Biochemist: The target is a DUF371 domain-containing protein, with this sequence: MTLEEVVRAQGHENVSGEHASTLEVTSDDFLTPAGDCILAIEADRVPADFDEEFVKACQDANATITATIEADDQNVTVTGTGHPDLSFENDRSHVLRTSDYVDDRTVMVNADAAAGDVDRDLVDALADGSEATLTLSVEHSNE

The starting nanobody, numbered sequentially along its chain, is: DVQLQASGGGSVQAGGSLRLSCVASQNISRFPLLGWYRQVPGSQRERVALIVLSIINYAGSVEGRFTISRDNAKNSIYLQMNNLKPEDSAVYYCRASSVKSYWGQGTQVTVSS

This is the structural model for those sequences.
Amino acid sequence: MTLEEVVRAQGHENVSGEHASTLEVTSDDFLTPAGDCILAIEADRVPADFDEEFVKACQDANATITATIEADDQNVTVTGTGHPDLSFENDRSHVLRTSDYVDDRTVMVNADAAAGDVDRDLVDALADGSEATLTLSVEHSNE
Amino acid sequence: DVQLQASGGGSVQAGGSLRLSCVASQNISRFPLLGWYRQVPGSQRERVALIVLSIINYAGSVEGRFTISRDNAKNSIYLQMNNLKPEDSAVYYCRASSVKSYWGQGTQVTVSS
């Protein structure tokens, strides 16, 4: 069974997509050049808004979590895993991590890509201020 | 703790092949993520090929040339590298991760033009 949550957000002229280890979508209404992990701002939903069943499914190291970010005709899919310590209590940001580090913003660990790995066509669309959609999906491995 | 021992690096001419091996001290079937990364001095470590649960992903620069595989019976992860290019020269590191990440010590690959 696949469960999902959809977050709508916007790009910003300072989106650079250069961070080597993380990727972030935030509800903040600003982005400075220092925020090189942030691909979208003004997210309409945050981890604390997610449904209890979705959250519980993510709290498992054997769960597959997929993040799809779309803007214009461009998209990227980032795959990683859940983690028992994912809290989904943060009220500001969604962070994907290529490491196994967990804080209250973290919605995925062991990600196969960070902001710096995202296709430059998508980064350019986000830097033009395009509307963005983040879809997080979770399913448990059937083996 | 899990120990990972990487081997199989060496020097090869462009167009050649190498096979990297990584042997784990524990059963690798317990790790949702298995993979290979590489690092050139002065650069950050970059993803090369990953198995995340059953899904395999390659960096675009190696797709079609490199193949990651695993042998659970031997607690081993492999990277078959074909049609090597000078830009593939790096130290290659294996990784196994679940709630924690474990890294191999690295093996040097040098591709001469």

Structural biologist: Every structure and outcome here comes from a prediction model, and no binding has been measured.

Biochemist: What does L50Y, in the nanobody's CDR2, do?

Structural biologist: The calculation disfavors it, so the starting sequence stays. Tyrosine is larger and more polar than leucine, but neither version docks reliably, leaving no contacts to explain the difference.

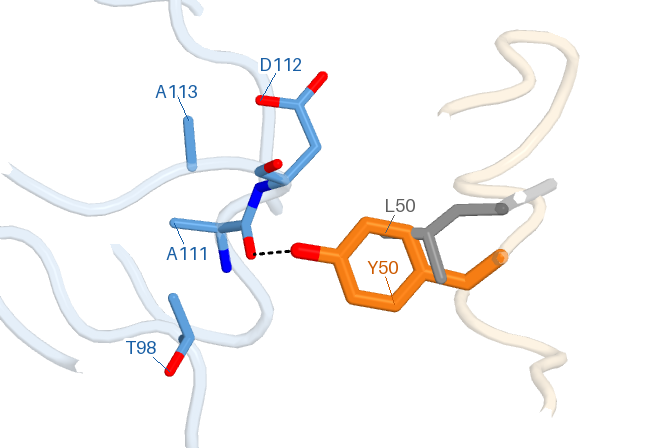
L50Y near target Thr98, Ala111, Asp112 and Ala113, with the old side chain gray, the new one orange and the target's residues blue. Throughout, dashed lines are the polar contacts of just the one model drawn; the description keeps to bonds found in a majority of the models.

Biochemist: And L53G with N57E, both in CDR2?

Structural biologist: This candidate is also disfavored, and neither substitution is kept. One removes a side chain and the other adds a negative charge. The placement remains uncertain, so I cannot say which matters.

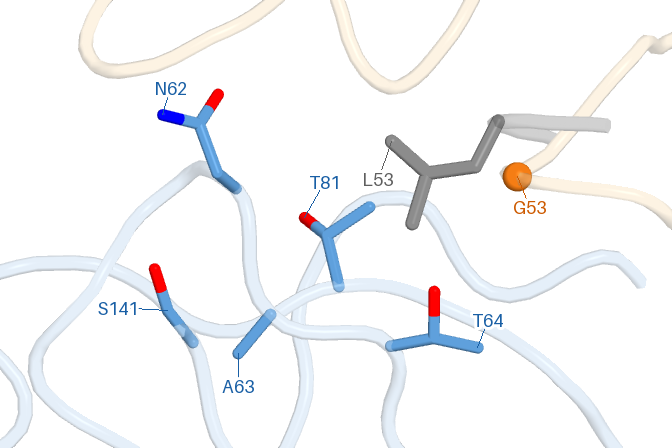
L53G near target Asn62, Thr64 and Thr81.

Biochemist: What about L53I alone?

Structural biologist: It is strongly favored by the calculation and becomes the best design so far. The nanobody now has a credible position, with Ile53 grazing the target's Asn62, Thr64 and Thr81. Isoleucine branches closer to the backbone than leucine, which may help shape the loop, but such light contacts do not explain so large a gain.

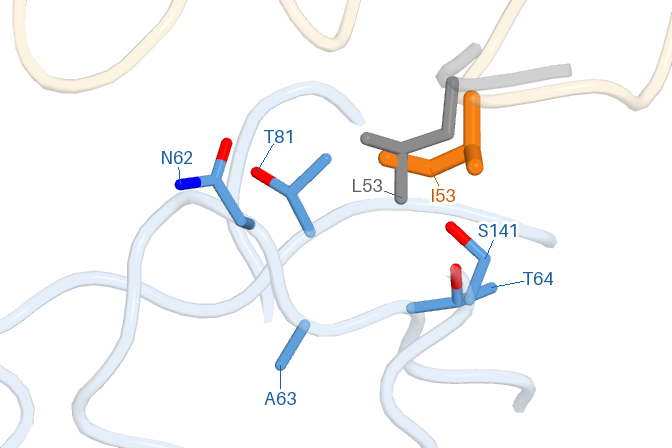
L53I with target Asn62, Thr64 and Thr81.

Biochemist: Building on Ile53, how do N57R and the CDR3 substitution V99E fare?

Structural biologist: The calculation strongly favors the pair, and both carry forward. Asn57 lies against the target's Asp112 and hydrogen-bonds to it. Arginine, longer and positively charged, forms a salt bridge there and also reaches the backbone of target Thr77 with a hydrogen bond. Like valine, Glu99 rests against target His83 and Pro84, with a backbone hydrogen bond to His83. The new contacts point toward arginine, though this candidate cannot separate the two effects.

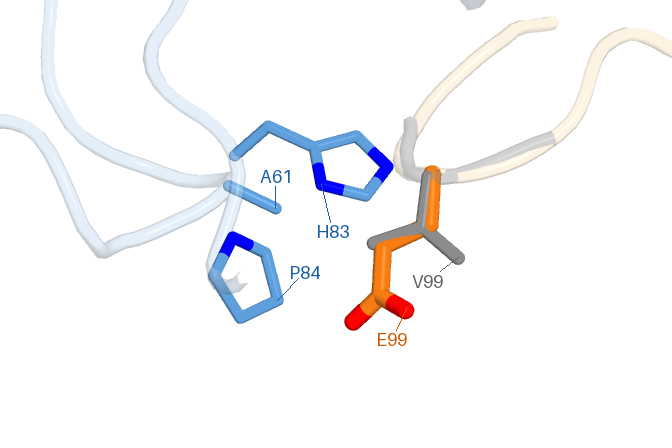
V99E with target Ala61, His83 and Pro84.

Biochemist: What happens with S98H in CDR3?

Structural biologist: It is disfavored, and serine stays. The backbone of Ser98 hydrogen-bonds to the target's Asn110, whereas histidine loses that bond and leans on target Ala61. The nanobody's Ser97 gains a hydrogen bond to target Asp100, but Glu99 no longer nestles against His83. The bulkier ring probably nudges the loop out of place.

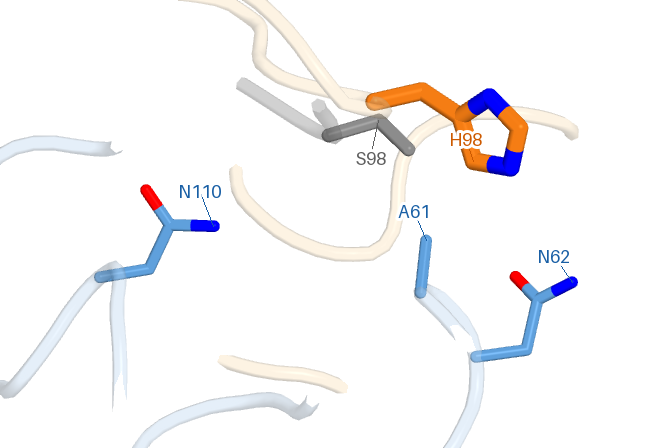
S98H with target Ala61, Asn62 and Asn110.

Biochemist: Suppose R30H, in CDR1, comes with R57G?

Structural biologist: The calculation heavily disfavors that combination, so both arginines remain. Arg30 has no consistent contact, and histidine only brushes target Asn62. Glycine at 57 gives up everything arginine does at target Asp112 and Thr77. That loss is the likelier cause, although the substitutions come together.

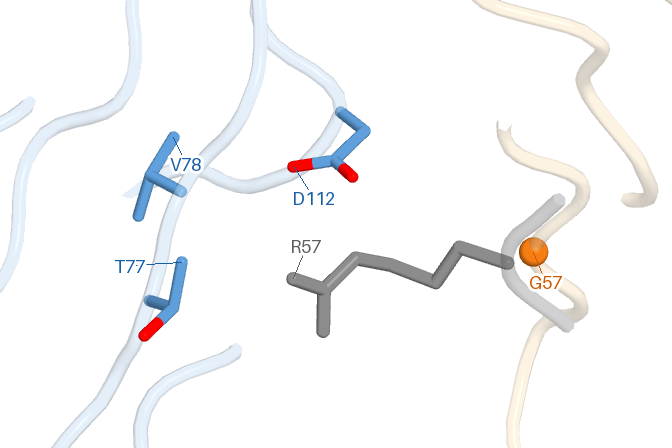
R57G with target Thr77, Val78 and Asp112.

Biochemist: How about E99I and K100F, side by side in CDR3?

Structural biologist: They are disfavored and are dropped. Ile99 still sits against the target's His83 and Pro84 but lacks the backbone hydrogen bond to His83. The nanobody's residue 100 only skims target Asp100, whether it is lysine or phenylalanine. The missing bond could matter, as could removing a positive charge near that aspartate.

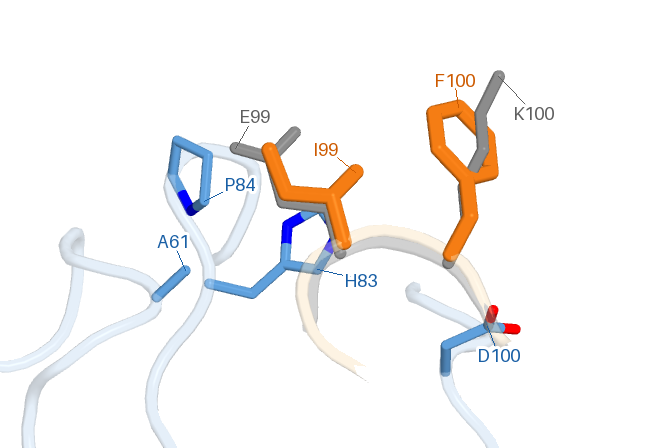
E99I and K100F with target His83, Pro84 and Asp100.

Biochemist: What does the calculation make of I53Y?

Structural biologist: It strongly disfavors the substitution, and isoleucine stays. In the best design so far, Ile53 fits against Thr64 and Thr81 on the target's strands. With tyrosine, the nanobody has no reliable placement. I infer that the large ring is hard to accommodate beside those threonines.

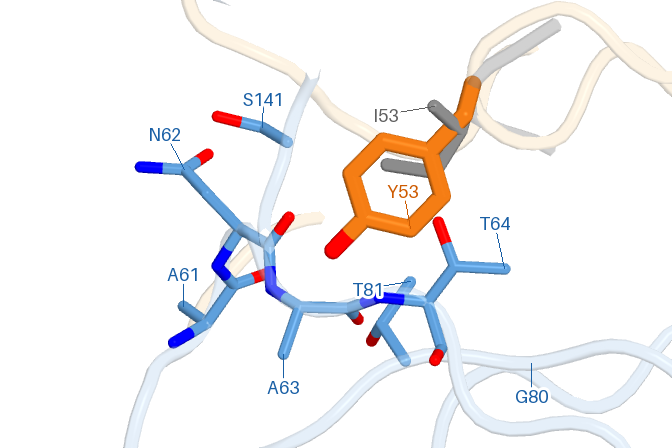
I53Y, laid onto the earlier design's pose, with target Asn62, Thr64 and Thr81.

Biochemist: And I55N, further along CDR2?

Structural biologist: This one is favored, giving a new best design so far. Both isoleucine and asparagine lie against the target's Thr79. Elsewhere, the nanobody's framework Arg47 comes to rest on target Thr98, and Arg57 adds contact with target Ala113. Asparagine may suit this turn of the loop and let its neighbors settle, since its own contact is unchanged.

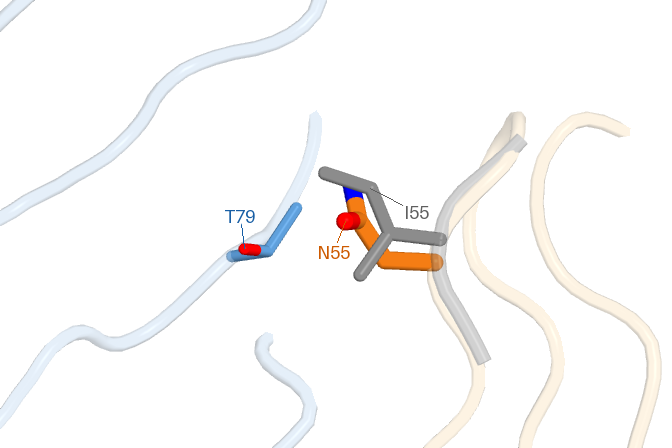
I55N with target Thr79.

Biochemist: From there, what about N55K with E99V?

Structural biologist: The calculation is essentially indifferent, so Asn55 and Glu99 remain. Lysine keeps the contact with target Thr79, while valine keeps the fit against His83 and Pro84 and the backbone bond to His83. The nanobody's Ile53 also picks up target Thr81. Unless the effects cancel, both positions have some latitude, and a negative charge at 99 is dispensable.

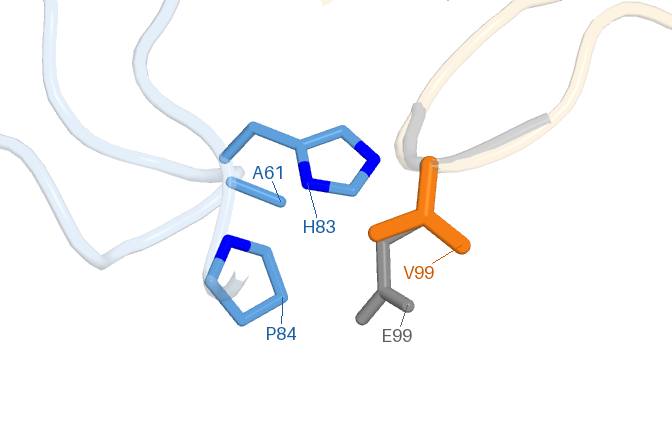
E99V with target Ala61, His83 and Pro84.

Biochemist: What if I53G and S98G are made together?

Structural biologist: The pair is neither favored nor disfavored to any real extent, and it is not adopted. Where Ile53 presses against target Thr64, glycine only grazes it, and Arg57 loses its contact with target Ala113. Gly98 preserves the bond to target Asn110, which uses the nanobody's backbone and needs no side chain. Isoleucine's bulk seems less necessary in this background than its earlier gain suggests.

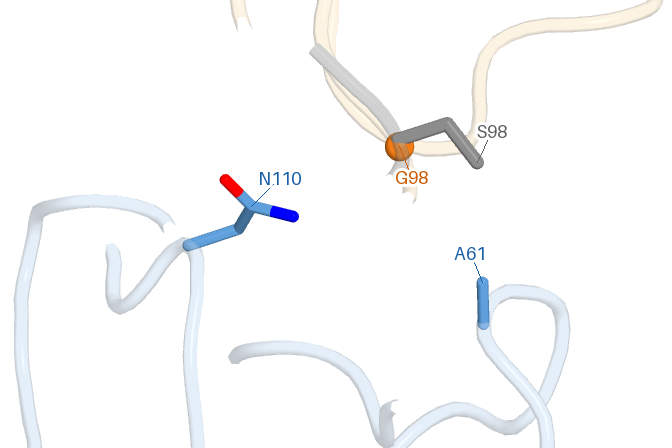
S98G with target Ala61 and Asn110.

Biochemist: How does a candidate with R57M and E99R do?

Structural biologist: It is sharply disfavored by the calculation, and both are discarded. Methionine still lies against the target's Asp112, but the salt bridge, the Thr77 hydrogen bond and the Ala113 contact vanish. Arg99 retains the backbone bond to target His83 but rests only against Pro84. In CDR2, Ile53 shifts from target Thr64 to Thr81, and Asn55 leaves Thr79. A long side chain without charge seems insufficient at 57, though Arg99 may share the blame.

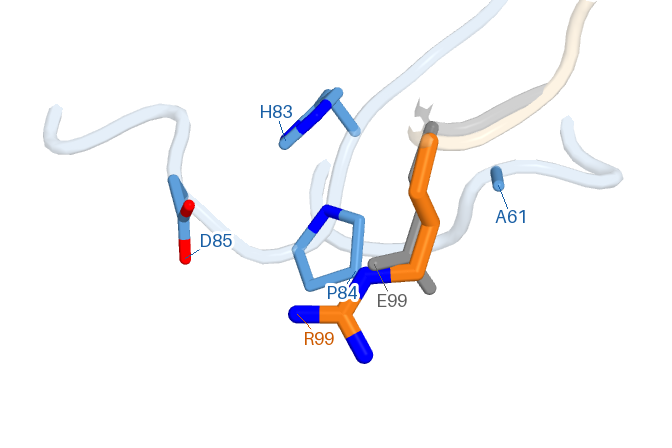
E99R with target His83, Pro84 and Asp85.

Biochemist: What is the effect of S101Y in CDR3?

Structural biologist: The calculation strongly disfavors it, so serine is retained. Ser101 hydrogen-bonds to the target's Asp100 through both its backbone and its side chain. With tyrosine, no dependable complex emerges. Tyrosine also has a hydroxyl, but it sits beyond a bulky ring, probably too far out to serve the same purpose.

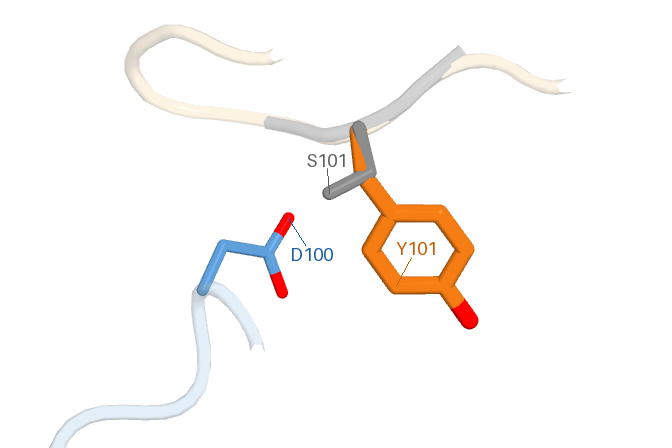
S101Y, laid onto the earlier design's pose, with target Asp100.

Biochemist: And R57F combined with S98H?

Structural biologist: That candidate is heavily disfavored and set aside. The predicted placement becomes unreliable, so there are no new contacts to read. Phenylalanine cannot supply arginine's salt bridge to target Asp112 or its hydrogen bond to Thr77, and histidine may disturb the bond from Ser98 to target Asn110. Either could contribute.

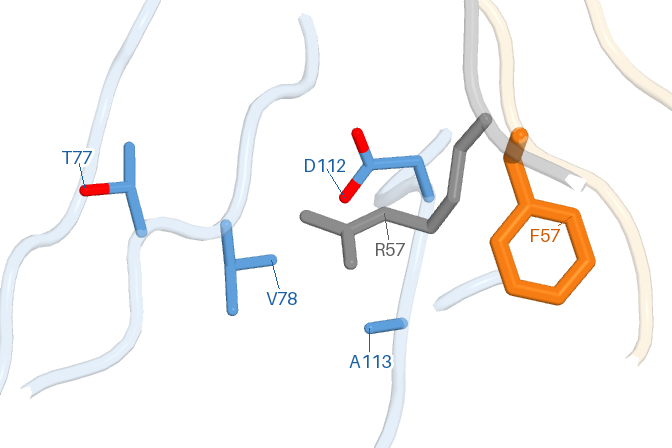
R57F with target Thr77, Asp112 and Ala113.

Biochemist: What about S98H alone, now that Asn55 is present?

Structural biologist: It is strongly disfavored by the calculation, and Ser98 stays. Histidine again trades the backbone bond to target Asn110 for contact with Ala61. The nanobody's Ser97 also loses its hydrogen bond to Asn110, and Glu99 no longer fits against target His83. Since glycine preserves the backbone bond, the trouble is probably histidine's size rather than the missing hydroxyl.

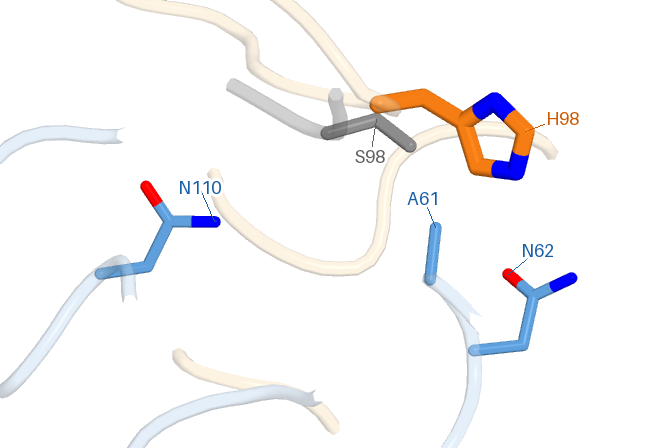
S98H with target Ala61, Asn62 and Asn110.

Biochemist: Which design comes out best overall?

Structural biologist: The one carrying L53I, I55N, N57R and V99E. The calculation favors it far above the start and predicts its interface with confidence. Its sequence is: DVQLQASGGGSVQAGGSLRLSCVASQNISRFPLLGWYRQVPGSQRERVALIVISNIRYAGSVEGRFTISRDNAKNSIYLQMNNLKPEDSAVYYCRASSEKSYWGQGTQVTVSS

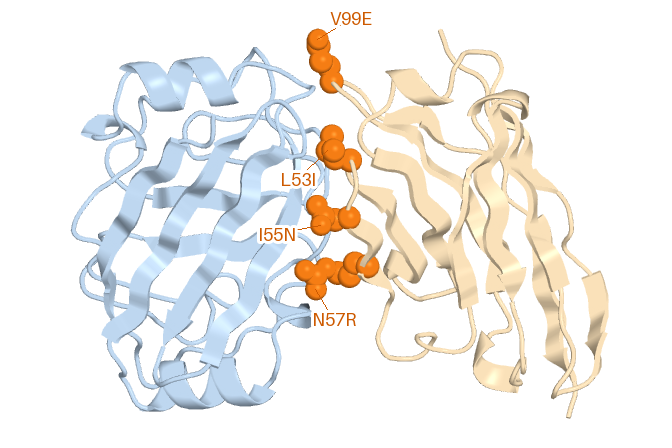
The whole final complex, with the target pale blue, the nanobody pale orange and the side chains that differ from the start as orange spheres.

Biochemist: So what does this target want from a binder?

Structural biologist: In CDR2, the predictions favor arginine at 57, pairing with the target's Asp112 and reaching the Thr77 backbone. Every candidate that replaces this arginine is strongly disfavored, though each carries a second substitution. At 53, beside target Thr64, they favor isoleucine over leucine or tyrosine, with glycine tolerated in one combination. At 55, against target Thr79, asparagine is preferred to isoleucine, and lysine appears acceptable.

In CDR3, they favor a small residue at 98, keeping its backbone bond to target Asn110, and serine at 101 for target Asp100. Glutamate or valine suits 99, holding the backbone bond to target His83 and the fit against Pro84.

Unchanged residues complete the modelled interface. The nanobody's Arg47 forms a salt bridge with target Asp117, while Arg95 and Ser97 hydrogen-bond to target Asn110. The nonpolar Pro32, Leu33, Leu50 and Val52 lie against target Thr81, Asn110, Asp112 and Thr79, respectively.

The predictions argue for keeping these polar contacts intact, and against removing the positive charge at 57 or putting bulky rings at 50, 53, 98 or 101.